The binder, a nanobody, covers a helical face of an SRPBCC domain-containing protein from the Terrabacteria group, along with neighbouring strands and loops. The surface mixes hydrophobic side chains with positively charged arginines. All structures and outcomes described here are computed, and none has been measured.

Target sequence: MPDILHELTIAADTDAVYEALVTPEGLAQWWTQDVQATPQTGGAVVLGFRRRSFTIEAEVECLDPGHMVAWICTGGHPEWVGTRISFMISRTPDRTQVNLSHTGWASADGMLPRCSFDWARYLLSLKSYLETGEGRPHRA

Starting nanobody sequence: QLQLVESGGGLVQAGGSLRLSCTASGSATIMGWFRQGPGKEREFVAVINVDGGTTYYVDSVKGRFTISRDNAKNTLYLQMNSLKSEDTAVYYCAAVVDDNLEFLYWGKGTRVTVSS

The two are predicted to dock like this:
């Protein structure tokens, strides 16, 4: 089964990376300004794009502060439902490494290639936000 | 509609180098490369932001491939060094035009064959 796997390093501490991934204020800086997020297991995560003509709807599956964020997609685009998104956060000697996986795709023929490119785009946005204070989120 | 035209593919021996180009018909915010090997899924290779300095690579090409862009020419490059047989693929240029746009534009691809 195809998976989307990305790895990047960020010049920020692990707690800052974690906060950017879980809080609505953090998510709004790098991903989309149309965000609702409840950072607790079972909490809703809703991300809107283009006046909500496209949405990501997920539920927090697991949180390990400073180390892991995991969501299961529950709504939005049909190909996303049942897929899992996880960010693994680890310390290297001089930076923080983030490993994104977006798993559970039924096919590589649909949205998967586009989503892989979009993930690379938004992970660069996350890195820019944490390193410079300026991300490139989708603006509603 | 943004149009993307790749060039620079060809046959090269393992250990060799090749430089791919992609010319866009207009400005793009983010540009990148994907590839599809024989019998494989299309995979992400590299992406570069509008500033030309912020880049990201798949691990299998890190240290061997360099993505760059020339915004004055609307042209994206992929310098491929130390090529391996597993780099054999059709390489596709991809681009996004602005921050609010979900559309991902694709080129038609350029074939790279790495022989031993």
């Amino acid at each position: 089964m195809p998976d989307i796997l990305h790895e990047l390093t960020i010049a920020a501490d692990t707690d800052a990376v974690y906060e950017a991934l879980v809080t609505p204020e953090g998510l709004a800086q790098w991903w989309t300004q149309d965000v609702q997020a409840t950072p607790q297991t079972g909490g809703a995560v809703v991300l809107g794009f283009r006046r909500r003509s496209f949405t990501i709807e997920a539920e927090v599956e697991c949180l390990d502060p400073g180390h892991m964020v995991a969501w299961i997609c529950t709504g939005g685009h049909p190909e996303w439902v049942g897929t899992r998104i996880s960010f693994m956060i680890s310390r290297t000697p001089d930076r923080t490494q983030v490993n994104l996986s977006h798993t559970g795709w039924a096919s590589a023929d649909g949205m998967l290639p586009r989503c892989s490119f979009d993930w690379a785009r938004y992970l660069l946005s996350l890195k820019s936000y944490l390193e410079t204070g300026e991300g490139r989120p989708h603006r509603a | 509609q943004l149009q993307l035209v790749e060039s620079g593919g060809g046959l090269v021996q393992a250990g060799g180098s090749l430089r791919l180009s992609c010319t866009a018909s207009g400005s793009a915010t983010i540009m990148g490369w994907f590839r599809q090997g024989p019998g494989k899924e299309r995979e992400f290779v590299a992406v570069i932001n509008v500033d030309g300095g912020t880049t990201y690579y798949v691990d299998s090409v890190k240290g061997r491939f360099t993505i760059s862009r020339d915004n004055a020419k609307n042209t994206l490059y992929l310098q491929m060094n130390s090529l391996k047989s597993e780099d054999t693929a059709v390489y596709y240029c991809a681009a996004v035009v602005d921050d609010n746009l979900e559309f991902l534009y694709w080129g038609k691809g350029t074939r790279v064959t790495v022989s031993s």

Residues are numbered sequentially along each chain, not by an antibody scheme. Each variant is made from the running best, initially the starting nanobody, and compared with it.

The first variant combines the binder changes p.Asn100His and p.Leu104Trp, and it ranks worse. Beforehand, Asn100 rests against the target's His138, and Leu104 against its Arg114 and Phe117. The variant cannot be placed reliably on the target, so no new contacts explain the decline.

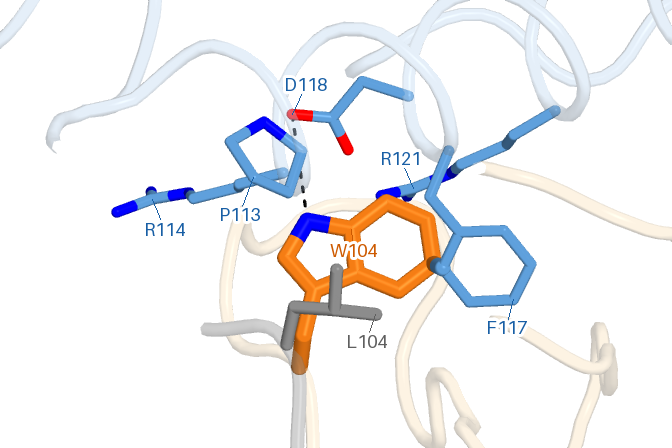
The p.Leu104Trp change, with the old side chain gray, the new one orange and target residues, including Arg114 and Phe117, blue. Each close-up shows one of several predicted models, with close polar atoms joined by dashes; the text counts only contacts that most of the models share.

With p.Asp99Tyr and p.Leu104Ala, computed binding goes down. Asp99 forms salt bridges with the target's Arg121 and Arg139, which neutral tyrosine cannot do, and alanine offers less packing surface than leucine. Either loss could matter, but there is no dependable structure to check.

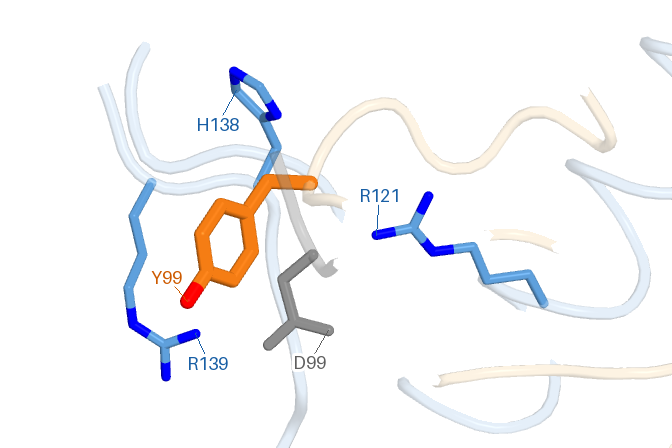
The p.Asp99Tyr change, laid onto the earlier pose, with target Arg121, His138 and Arg139.

Pairing p.Gly52Asp with p.Glu102Phe gives a variant that ranks far better. Gly52 has no steady partner, whereas Asp52 lies against the target's Arg136 and forms a salt bridge with it. Position 102 trades contact with target Arg50 for hydrophobic packing against Phe54 and Met111. Either change could account for the gain, and both are carried forward in the new running best.

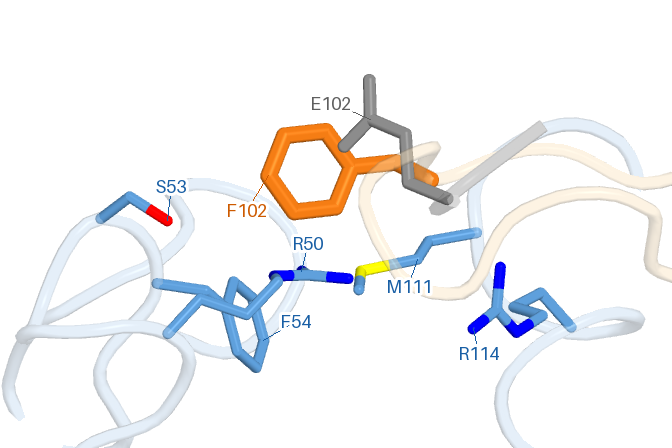
The p.Glu102Phe change, with the old binder laid onto the new pose, near target Arg50, Phe54 and Met111.

Next come p.Gly32Ile and p.Phe103Trp, and computed binding goes down sharply. Gly32 only grazes the target's Phe117, as Phe103 does its Arg114. Both replacements add bulk, so crowding is a possible cause, though no reliable pose emerges to show it.

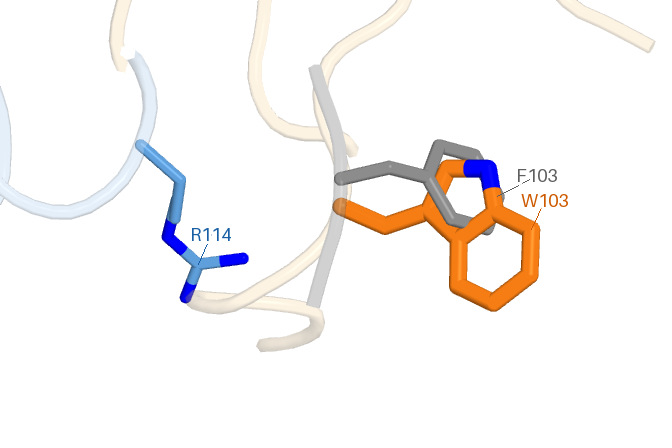
The p.Phe103Trp change, laid onto the earlier pose, beside target Arg114.

The variant carrying p.Tyr56Phe and p.Val96Asp ranks far worse. Without its hydroxyl, position 56 loses a hydrogen bond to the backbone of target Glu7, although the ring now also meets Leu8, Leu123 and Leu124. Position 96 exchanges packing against target Arg114 for a salt bridge with Arg121. The binder shifts, and its Asp51 takes over target Arg136 from Asp52. The new contacts apparently fail to repay what is disturbed.

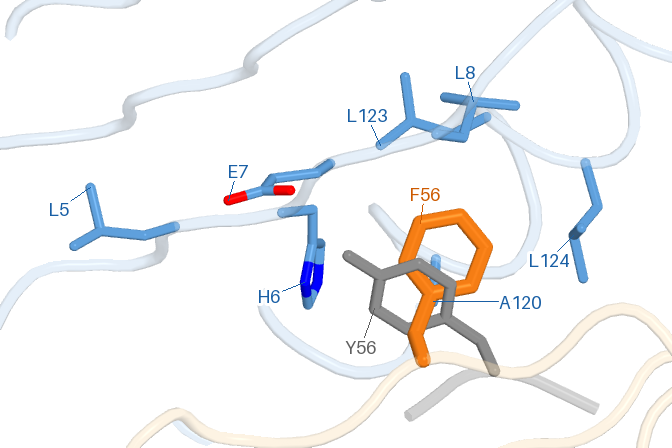
The p.Tyr56Phe change among target His6, Glu7, Leu8, Ala120, Leu123 and Leu124.

When p.Asp99Asn accompanies p.Asn100Arg, computed binding goes far down. In the running best, Asp99 forms salt bridges with the target's Arg114 and Arg121, and both binder positions hydrogen-bond to its Arg50. The pose moves, and neither new residue keeps a steady contact. Removing a negative charge while adding a positive one probably suits this arginine-rich surface poorly.

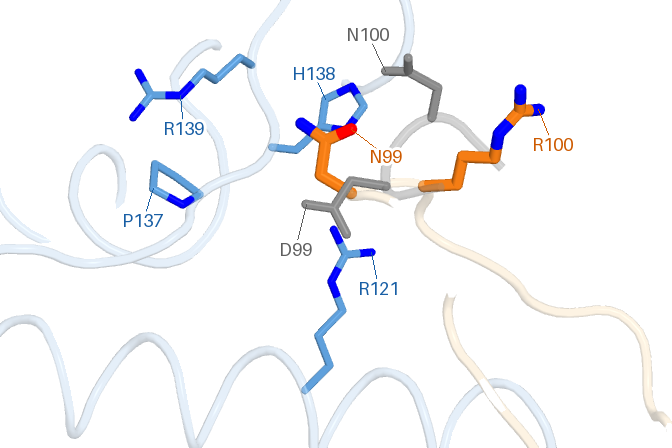
The p.Asp99Asn and p.Asn100Arg changes, with the old binder laid onto the new pose, near target Arg121, His138 and Arg139.

With p.Ile30Asp and p.Thr54Ser, the design ranks better. Asp30 keeps isoleucine's contacts with the target's Phe117 and Arg121 and adds a salt bridge to that arginine. Position 54 only brushes the target before and after, so the salt bridge is the likelier explanation, although it is not tested alone. Both changes join the running best.

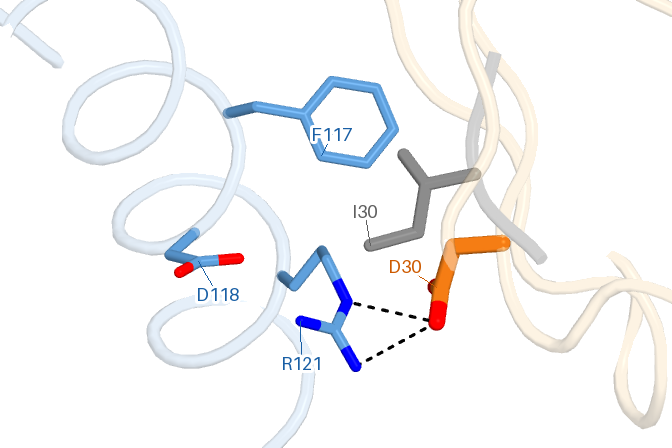
The p.Ile30Asp change beside target Phe117, Asp118 and Arg121.

Introducing p.Leu101Asp and p.Phe103Tyr leaves computed binding about the same. Position 101 gives up packing against target Phe49 for a backbone hydrogen bond to Arg114, and the binder's Asp99 gains a salt bridge with target Arg121. Position 103 bonds to Arg114 through its backbone with either ring. Gains and losses may cancel, and the running best stands.

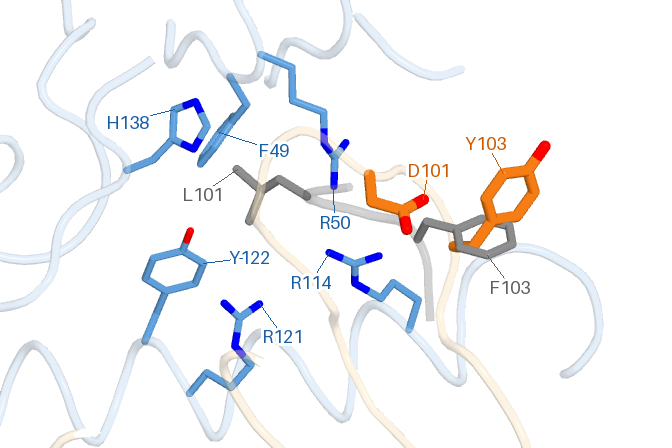
The p.Leu101Asp and p.Phe103Tyr changes with target Phe49, Arg114 and Arg121.

A variant with p.Ala94Trp and p.Leu104Ile ranks far worse. Ala94 sits just within reach of the target's Phe117, which Leu104 also contacts. Tryptophan may be too large for that space, but with no trustworthy pose this remains an inference.

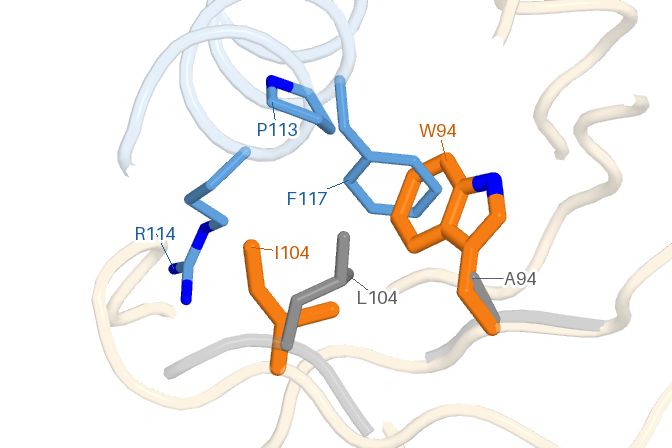
The p.Leu104Ile and p.Ala94Trp changes, laid onto the earlier pose, with target Pro113, Arg114 and Phe117.

Combining p.Asn49Met with p.Leu104Ile makes little difference to the ranking, and neither is kept. Asn49 touches the target's Arg136, whereas Met49 lies against its Arg121 and Leu124. Ile104 preserves leucine's contacts with target Arg114 and Phe117. This tolerance points to Trp94 as the main problem in the preceding variant.

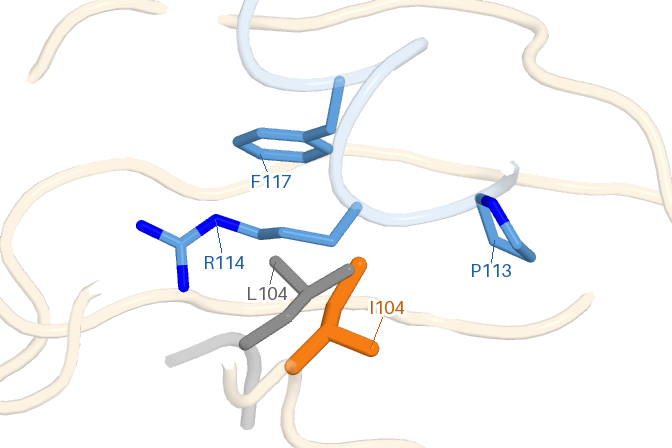
The p.Leu104Ile change beside target Pro113, Arg114 and Phe117.

After p.Asn100Asp and p.Phe102Gly, computed binding is roughly level, and the running best stays. Position 100 remains at the margin of the interface. Gly102 loses both the packing against target Phe54 and a backbone hydrogen bond to Arg114. The contacts do not explain why this costs so little: the ring may be dispensable, or the added negative charge may compensate.

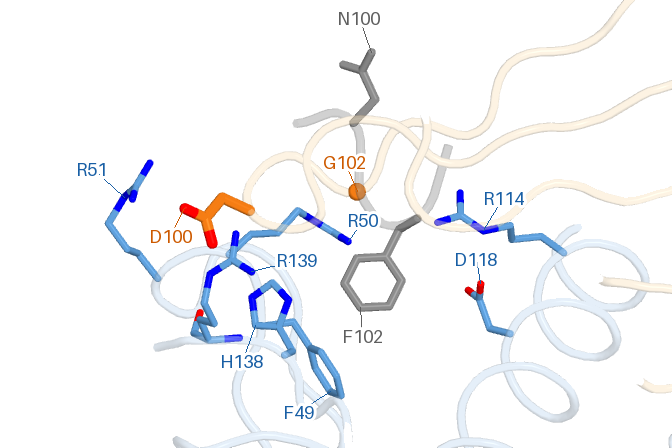
The p.Phe102Gly and p.Asn100Asp changes near target Phe49, Arg50 and Arg114.

The changes p.Gly32Leu and p.Tyr56Arg send computed binding steeply down. Tyr56 fits against the target's His6, Ala120 and Leu124 and hydrogen-bonds to His6 and the Glu7 backbone. The variant has no well-defined placement. Arginine probably suits the tyrosine's site poorly, while leucine at 32 may crowd target Phe117.

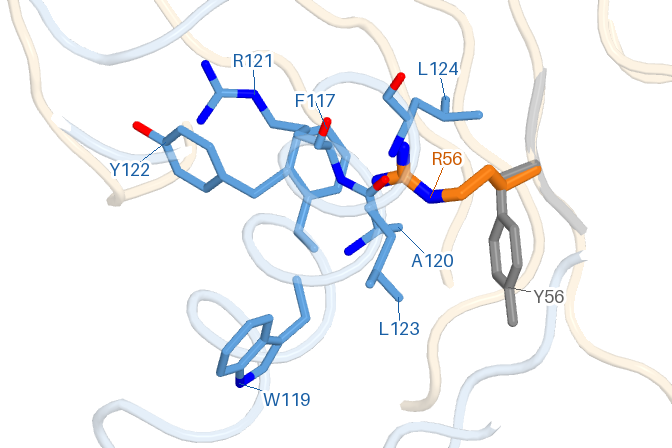
The p.Tyr56Arg change, laid onto the earlier pose, with target Ala120, Arg121 and Leu124.

The variant with p.Asn49Ile and p.Leu104Ile ranks about the same and is not carried forward. Like methionine, Ile49 leaves target Arg136 for Arg121 and Leu124, and Ile104 again holds leucine's contacts. Elsewhere, the binder's Thr29 gains a backbone hydrogen bond to target Arg121, while Tyr56 loses its bond to target His6, perhaps an even exchange.

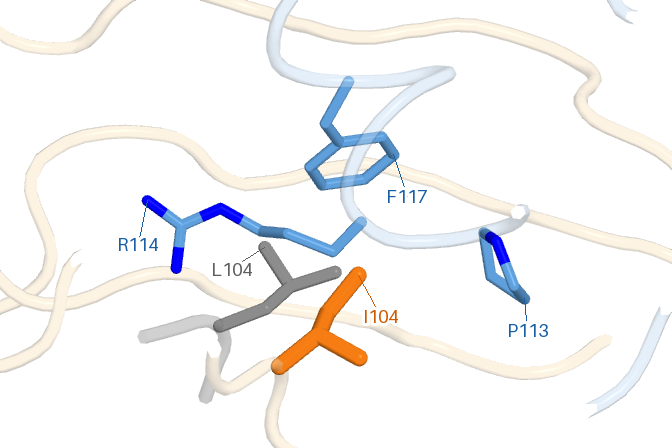
The p.Leu104Ile change with target Pro113, Arg114 and Phe117.

With p.Asp52Asn and p.Tyr56Arg, the design ranks far worse. Asparagine cannot keep the salt bridge to target Arg136, and arginine again displaces the well-connected tyrosine. No reliable complex is predicted. Both Arg56 variants fare badly, which casts suspicion on that residue, although each carries a second change.

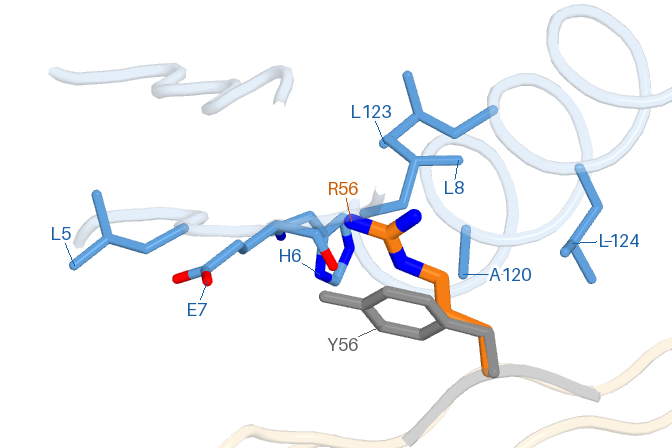
The p.Tyr56Arg change, laid onto the earlier pose, near target His6, Glu7, Ala120 and Leu124.

When p.Asp30Asn is paired with p.Phe102Tyr, computed binding goes down. Asn30 still contacts the target's Phe117 and Arg121 but lacks the salt bridge. Tyr102 stays against target Phe54 and hydrogen-bonds to the backbone of Ser53, while the bond to Arg114 disappears. The result fits a useful role for the charge at 30, without excluding a cost at 102.

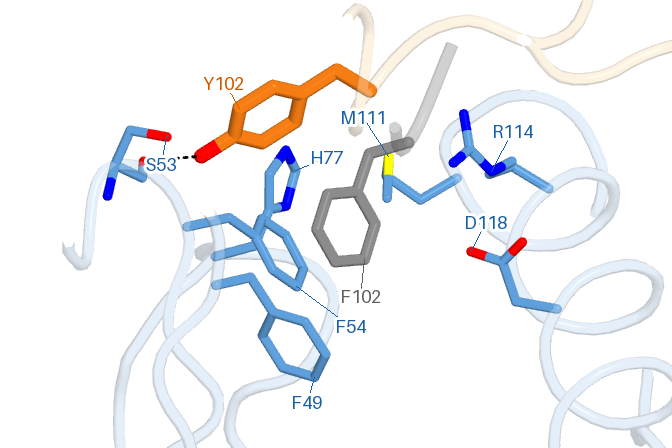
The p.Phe102Tyr change among target Ser53, Phe54, Met111 and Arg114.

The best design overall carries p.Ile30Asp, p.Gly52Asp, p.Thr54Ser and p.Glu102Phe. It ranks far better than the start, and its interface is predicted with confidence.

Final nanobody sequence: QLQLVESGGGLVQAGGSLRLSCTASGSATDMGWFRQGPGKEREFVAVINVDDGSTYYVDSVKGRFTISRDNAKNTLYLQMNSLKSEDTAVYYCAAVVDDNLFFLYWGKGTRVTVSS

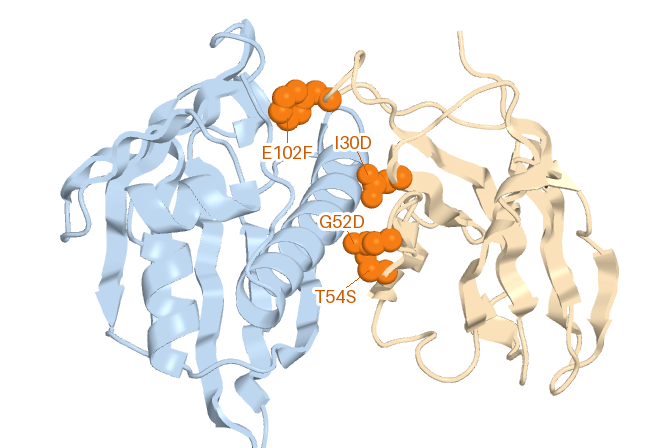
The whole final complex, with the target pale blue, the binder pale orange and side chains that differ from the start as orange spheres.

The predictions favor a binder that covers the target's helical face with hydrophobic side chains and meets the nearby arginines with acidic ones. The binder's Phe34, Phe44, Val47, Val96 and Leu104 surround target Phe117, and its Trp106 rests on target Pro113. Aspartates at binder positions 30 and 52 pair with target Arg121 and Arg136, respectively. Tyrosine is preferred at 56, where it both packs against the helix and hydrogen-bonds to the adjacent strand.

Other binder positions appear more forgiving. Position 104 accepts isoleucine, 49 accepts methionine or isoleucine, and Phe102 reaches target Phe54 but may not be essential. Because the changes come in pairs, each preference is an inference. On that basis, the predictions favor keeping positions 32 and 94 small, and avoiding a charge at 96, the replacement of Tyr56, a much larger or smaller residue at 104, the loss of the aspartates at 30, 52 and 99, and extra positive charge facing the target's arginines.